# Nanobody mutations against a Vibrio tetratricopeptide repeat protein

The target is a tetratricopeptide repeat protein from Vibrio, or possibly one domain of it. The modelled site is a largely helical surface with both nonpolar and charged side chains.

Target sequence: MKRALSNKHQFWALHVVATSKQYIGDYDEATSVFIQSQAFATELYLSFSYQHLGKLYVEQGRLKEAESLFNTALNIRKKYDKPLLKASTLKALEGLNALREHGTRSADEP

Starting binder, a 114-residue nanobody: QVQLVETGGGLVQPGGSLRLSCTASGFTGPIVFMTWYRQAPGKQRELVAVIRADDGRTNYTDSVRGRFTISRDNTKNMVYLQMNSLKPEDTAVYYCNVQGTSSWGQGTQVTVSS

The two are predicted to dock like this:
Amino acid sequence: MKRALSNKHQFWALHVVATSKQYIGDYDEATSVFIQSQAFATELYLSFSYQHLGKLYVEQGRLKEAESLFNTALNIRKKYDKPLLKASTLKALEGLNALREHGTRSADEP
Amino acid sequence: QVQLVETGGGLVQPGGSLRLSCTASGFTGPIVFMTWYRQAPGKQRELVAVIRADDGRTNYTDSVRGRFTISRDNTKNMVYLQMNSLKPEDTAVYYCNVQGTSSWGQGTQVTVSS
């Protein structure tokens, strides 16, 4: 009998792989693996994936996309009444806004 | 509320082709990714293909690479999956997804059988 990992285990295993790729700067592979993990996510777990994707886009200077991904995570975390997770995402958005306000160039440049 | 409608599924013989379409509506911000997943009976949902909205780059699961092509129409918020050289193993319900979606659509059934 073949035994598959549970959806929970599949999600977190891939999420850890994706964060490892992010750490070494392999942004394309990290993105692909975060998206792959979403097939196994509950809605709340999706908020972790979108939060990390947002961070990944900040590291790449893609601030409009990062904001969209953080807002996606925030909306989920508000829905599930998770104050600590919500606060983490709000802090990430505050940091993003600070980068836009103190930068020498617009974050929205083409 | 984001709404997803998948179409284009059907019954096809092995070696045949189908083109799936996904219409997405209700977005309030930039879309970063558009994806196709599938779920065969008794199996977990799996990623099939992804397209990045920012640069158009694509990625595929190994079992479909070279046979399936994901594409999008930026002007219409549509994503497509061209499926060639279909095999019985491709039989599944196919779902599209975009970031910001909290629920899956109905999907579209693809059945590959002689």

All structures and binding effects here are computational predictions, not measurements. Numbering is sequential along each chain, with no antibody scheme. Mutations are always in the binder, and each variant is compared with the template, the best design so far.

## 1. F33L/G100V

Q: Does F33L/G100V give the target a stronger partner than the starting template?

A: No, a far weaker one is predicted, with no reliable pose. In CDR1, F33 lies against the target's T31, I35, L53 and Y57, while G100 in CDR3 grazes target Y50 and T72. Leucine may underfill that patch, or valine may crowd the loop.

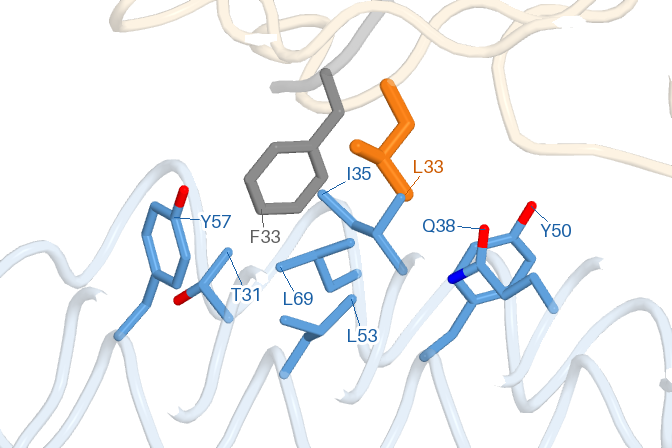
F33L near target T31, I35, L53 and Y57, with the old side chain gray, the new one orange and target residues blue. In every panel, a dashed line is a polar contact in that particular model; the text goes by what most predictions agree on, which may be fewer bonds.

## 2. T35W/Q99M

Q: Would T35W/Q99M outcompete the template for the target?

A: No, it is expected to lose badly, and its placement is uncertain. T35 in CDR1 only brushes target I35, so tryptophan may not fit. Methionine cannot reproduce the hydrogen bond from Q99, in CDR3, to target S68. Either could be responsible.

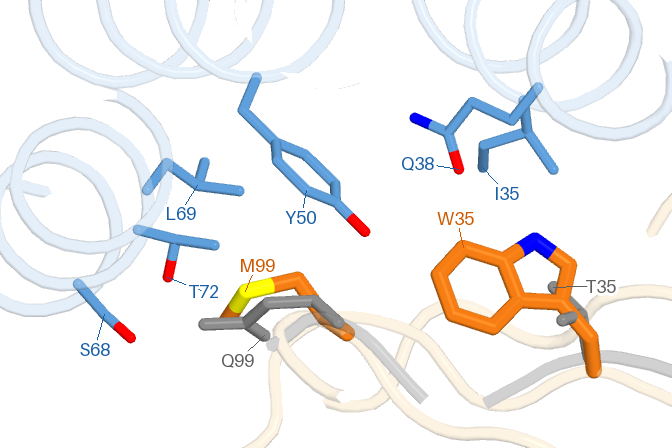
T35W/Q99M near target I35, Y50, S68 and L69.

## 3. P30A/D54S

Q: Does P30A/D54S gain or lose affinity?

A: Neither; predicted affinity is about conserved. A30 keeps the backbone hydrogen bond to target S68, though not proline's packing. In CDR2, S54 replaces a salt bridge to target R62 with a hydrogen bond and removes a negative charge near target E65. These effects may balance.

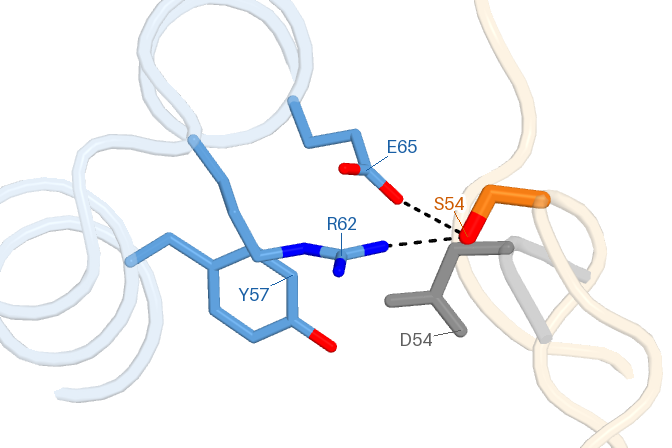
D54S beside target R62 and E65.

## 4. D54K/G100N

Q: Does D54K/G100N make a stronger partner?

A: No, a weaker one in the model. N100 gains a backbone hydrogen bond to target Y50, but K54 puts a positive charge beside target R62, where aspartate forms a salt bridge. Repulsion is a plausible cause, though not isolated here.

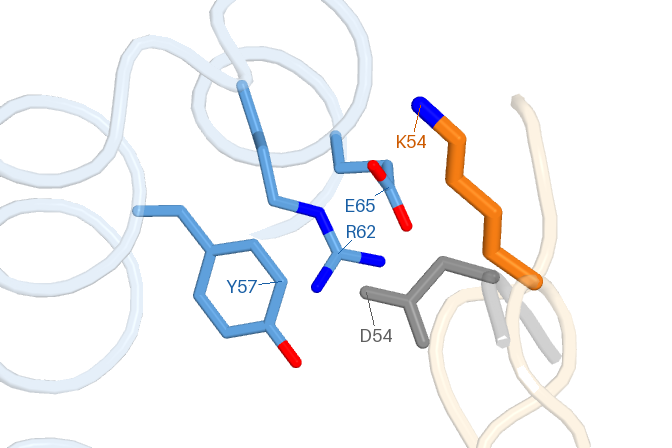
D54K beside target R62 and E65.

## 5. F33L/D54W

Q: Would F33L/D54W outcompete the template?

A: No, it is predicted to lose heavily, without settling into a pose. Position 33 loses its aromatic ring, and position 54 trades its salt bridge to target R62 for bulk. Both F33L variants fare poorly, which casts suspicion on leucine without proving it responsible.

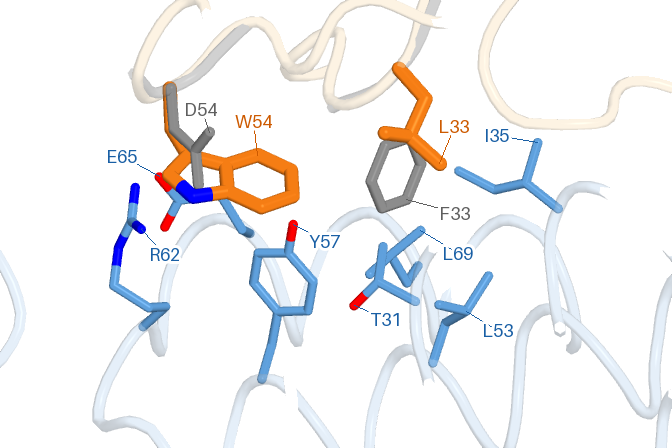
F33L/D54W laid onto the template's pose, near target I35, L53, Y57 and R62.

## 6. R52N/N59D

Q: Does R52N/N59D gain or lose affinity?

A: Neither; computed affinity hardly changes. In CDR2, N52 gives up a salt bridge to target D28, escapes the like charge of target R62 and hydrogen-bonds to target Y57. D59 loses the hydrogen bond to target S32. Neither original bond appears essential.

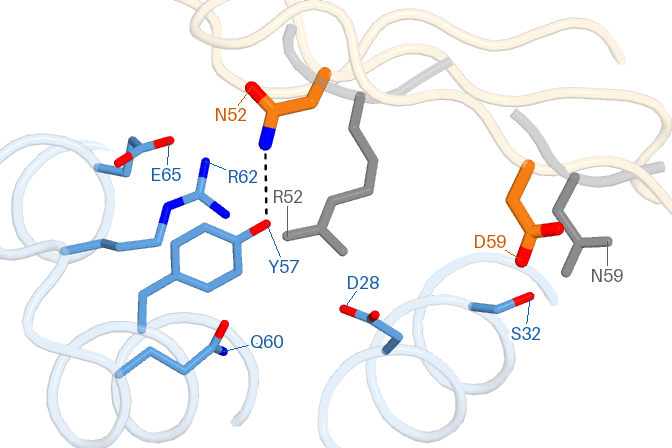
R52N/N59D near target D28, S32, Y57 and R62.

## 7. Q99R

Q: Does Q99R give the target a stronger partner?

A: No, a much weaker one is expected, and no dependable pose emerges. Q99 fits against target Y50 and L69 while hydrogen-bonding to target S68. Arginine is longer and charged, and probably cannot match that fit.

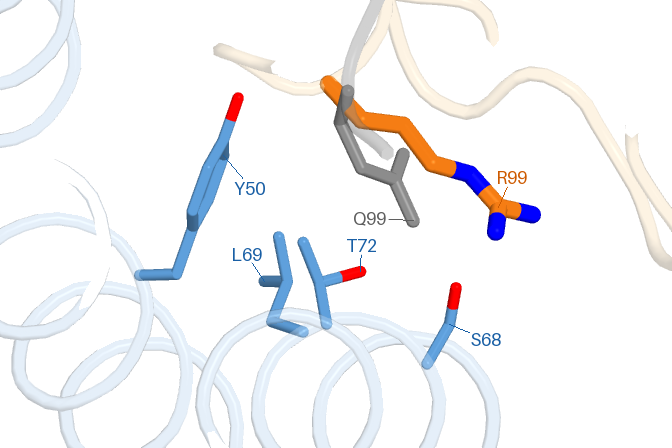
Q99R laid onto the template's pose, near target Y50, S68, L69 and T72.

## 8. R52F

Q: Would R52F outcompete the template?

A: Yes, plausibly it would, by prediction, and it becomes the template. F52 rests on target T31 and I35 and removes a positive charge near target R62. The salt bridges from R52 and R57 to target D28 disappear, as does N59's hydrogen bond to target S32. Asparagine also removes the charge, with no gain alongside N59D, so nonpolar packing is the likelier benefit.

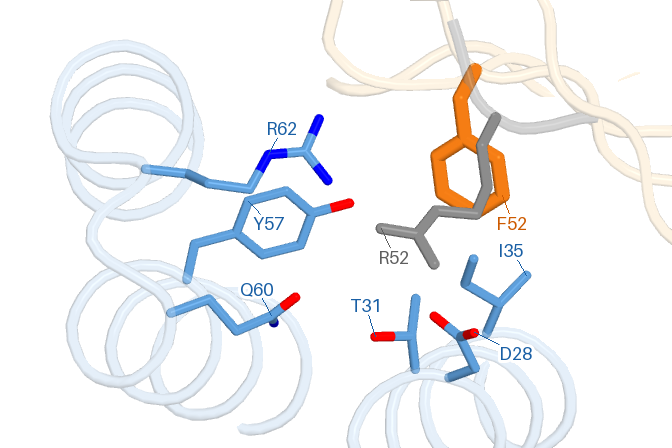
R52F near target D28, T31, I35 and R62.

## 9. S102N

Q: Does S102N gain or lose affinity?

A: It loses much of its predicted affinity, and its pose is unresolved. S102 in CDR3 sits against target E43 and hydrogen-bonds to it. Asparagine can also donate hydrogen bonds, so its longer side chain may be the problem.

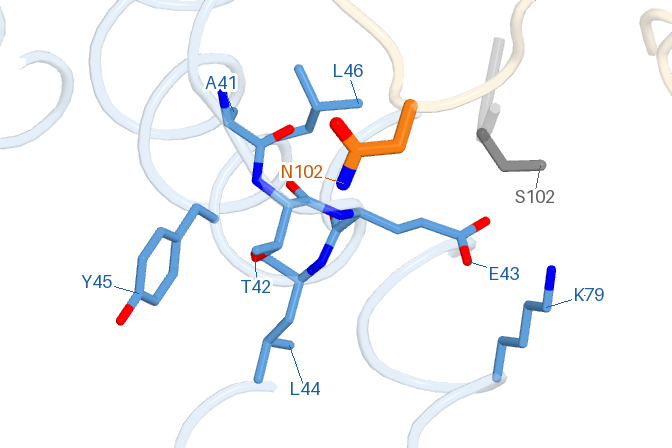
S102N laid onto the template's pose, near target E43 and L46.

## 10. Q99F

Q: Does Q99F make a stronger partner?

A: No, a far weaker one as modelled. In this template, Q99 hydrogen-bonds to target S68 and T72. F99 contacts target Y50, S68 and L69 but cannot make those bonds. P30 also loses its bond to target S68, and V32 its contact with target L69, suggesting that the ring displaces CDR1.

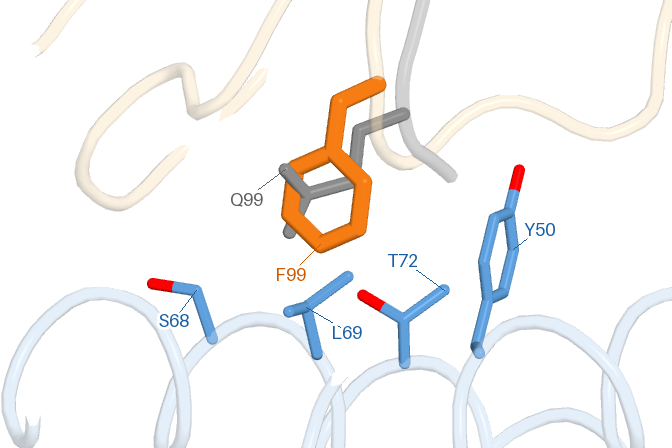
Q99F among target Y50, S68, L69 and T72.

## 11. Q99N

Q: Would Q99N outcompete the template?

A: No, it is expected to lose by a wide margin, with no trustworthy pose. Asparagine keeps the amide but is one carbon shorter, perhaps too short to reach target S68 and T72. The position seems to need both glutamine's chemistry and its length.

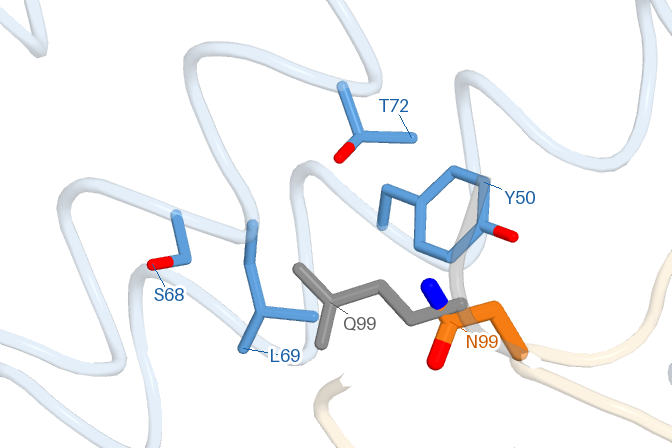
Q99N near target Y50, S68 and T72.

## 12. G29L/F33Y

Q: Does G29L/F33Y gain or lose affinity?

A: It gains predicted affinity and becomes the template. In CDR1, G29 has no lasting contact, whereas L29 leans on target N71 and T72. Y33 keeps the ring against target I35 and L53 and adds a hydrogen bond to target Q38. It no longer packs against target Y50, which now bonds to G100's backbone. Either mutation, or both, may help.

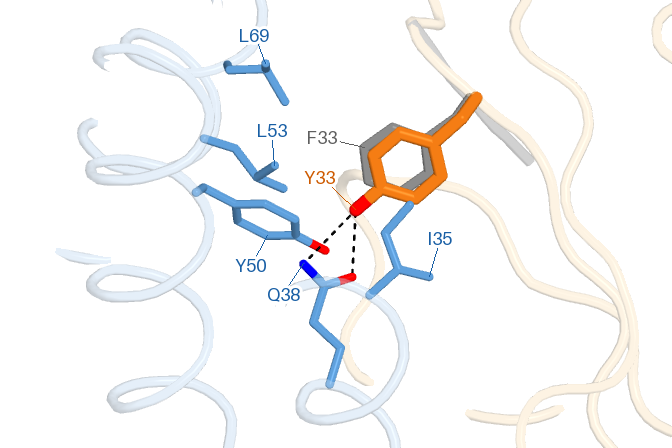
F33Y near target I35, Q38, Y50 and L53.

## 13. V32Y/S102Y

Q: Does V32Y/S102Y make a stronger partner?

A: No, a much weaker one is predicted, in a different pose. V32 in CDR1 normally nestles against target Y57, E65 and L69. Y32 instead meets target W12, Y45 and F48, while Y102 leaves target E43 for hydrogen bonds to target Q22 and H52. One or both rings may be too large for the original site.

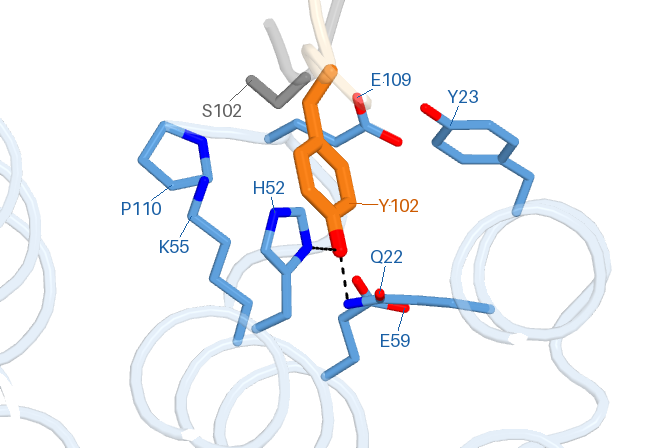
S102Y, with the old binder laid onto the new pose, near target Q22, Y23, H52 and K55.

## 14. V32N/D54N

Q: Would V32N/D54N outcompete the template?

A: No, the model has it losing badly, with no clear placement. N32 brings a polar amide to the largely nonpolar patch at target Y57 and L69, and N54 cannot form a salt bridge to target R62. Since variant 3 tolerates losing that bridge, V32N is the likelier cause.

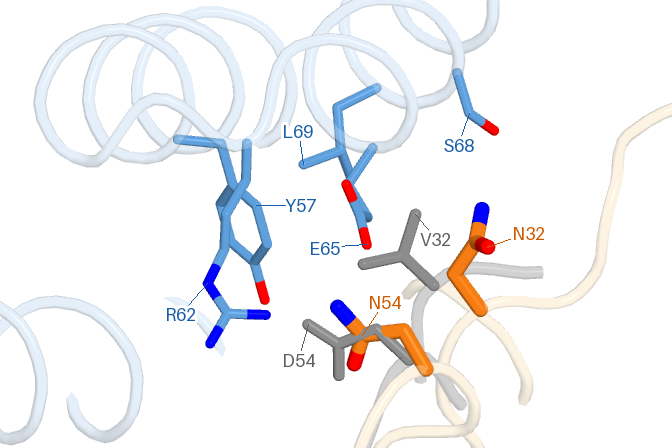
V32N/D54N laid onto the template's pose, near target Y57, R62, E65 and L69.

## 15. N59H

Q: Does N59H gain or lose affinity?

A: Neither; expected affinity is about the same. H59 makes fuller contact with target S32 than asparagine does, and framework R45 now reaches target A39. These contacts seem to add little, and the mutation is not kept.

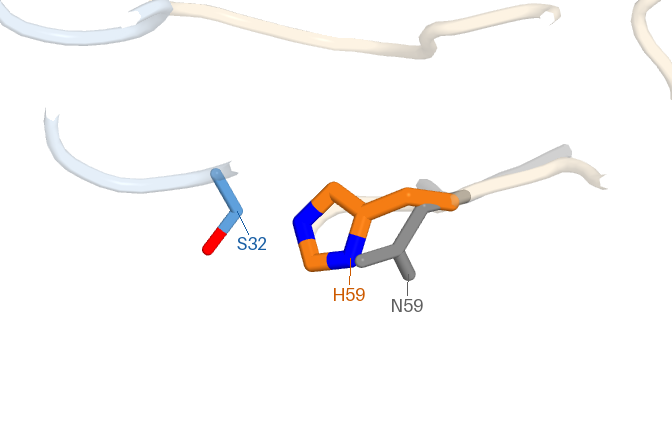
N59H beside target S32.

## 16. D54G/S102G

Q: Does D54G/S102G give the target a stronger partner?

A: Yes, a stronger one is predicted, and it becomes the template. G54 only skims target R62 and E65, shedding both a salt bridge and a like-charge repulsion. G102 gives up the hydrogen bond to target E43. The contacts do not explain the gain; glycine may let one or both loops settle more comfortably.

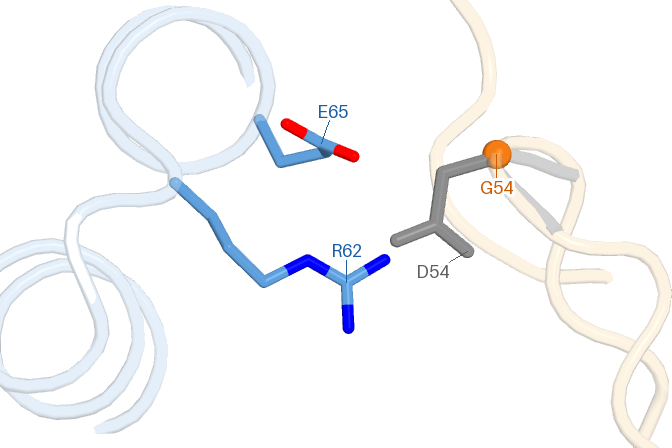
D54G beside target R62 and E65.

## 17. Y33H/D55N

Q: Would Y33H/D55N outcompete the template?

A: No, it is predicted to fall far behind. H33 touches target I35 and Y50 but loses tyrosine's packing on target L53 and its bond to target Q38. Position 55 in CDR2 hardly contacts target R62 before or after, so the smaller, more polar ring is the main suspect.

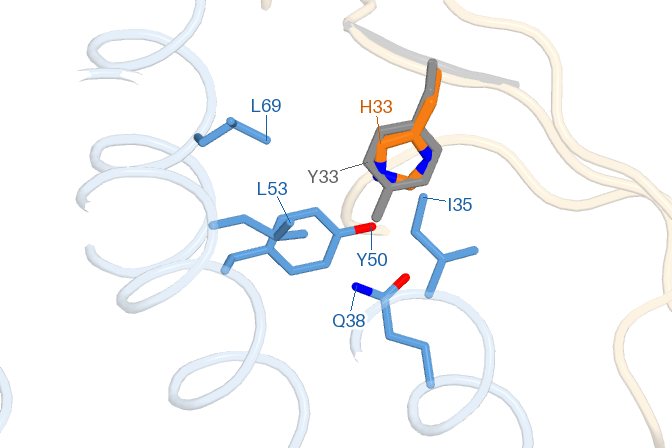
Y33H near target I35, Q38, Y50 and L53.

## 18. R57K/G102P

Q: Does R57K/G102P gain or lose affinity?

A: Neither; modelled affinity is roughly conserved, and the template stays. In this template, R57 in CDR2 again forms a salt bridge to target D28, close to the like charge of target R62. K57 makes no consistent contact, while compact P102 rests against target E43. The changes may be minor or may cancel.

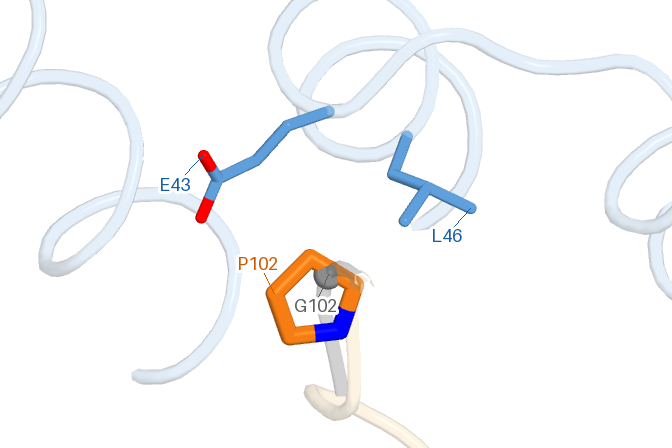
G102P near target E43 and L46.

## The final design

Variant 16 is the overall best, carrying G29L, F33Y, R52F, D54G and S102G. It has a confidently modelled interface and is predicted to bind far better than the starting design.

Final sequence: QVQLVETGGGLVQPGGSLRLSCTASGFTLPIVYMTWYRQAPGKQRELVAVIFAGDGRTNYTDSVRGRFTISRDNTKNMVYLQMNSLKPEDTAVYYCNVQGTGSWGQGTQVTVSS

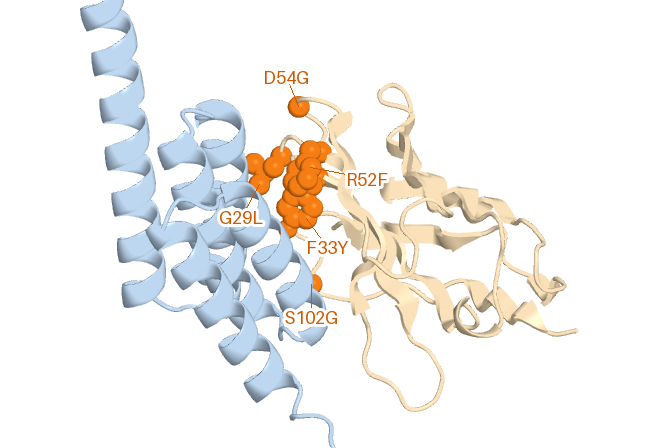
The final complex, with the target pale blue, the binder pale orange and side chains that differ from the start as orange spheres.

## What this target wants

The predictions favor aromatic rings around the target's I35: phenylalanine at binder position 52, and tyrosine at 33, which also reaches target L53 and Q38. They favor glutamine at 99, packing against target Y50 and bonding to target S68 and T72; every replacement tried fares much worse. In CDR1, they favor compact, nonpolar V32 against target Y57 and L69, and L29 against target N71 and T72, though L29 and Y33 are only tested together.

Framework residues also carry the interface, although no variant tests them: Y37, L47 and W104 meet the target's I35 to A39 stretch, and Q44 bonds to target L5, N7 and Q10.

At 54 and 102, the predictions favor small residues, with paired glycines doing best, and the salt bridges to target D28 and R62 look dispensable. They argue against replacing Q99 or putting asparagine at 102. Less certainly, because these mutations come in pairs, they argue against leucine or histidine at 33, a bulky or polar residue at 32, tyrosine at 102, and lysine or tryptophan at 54.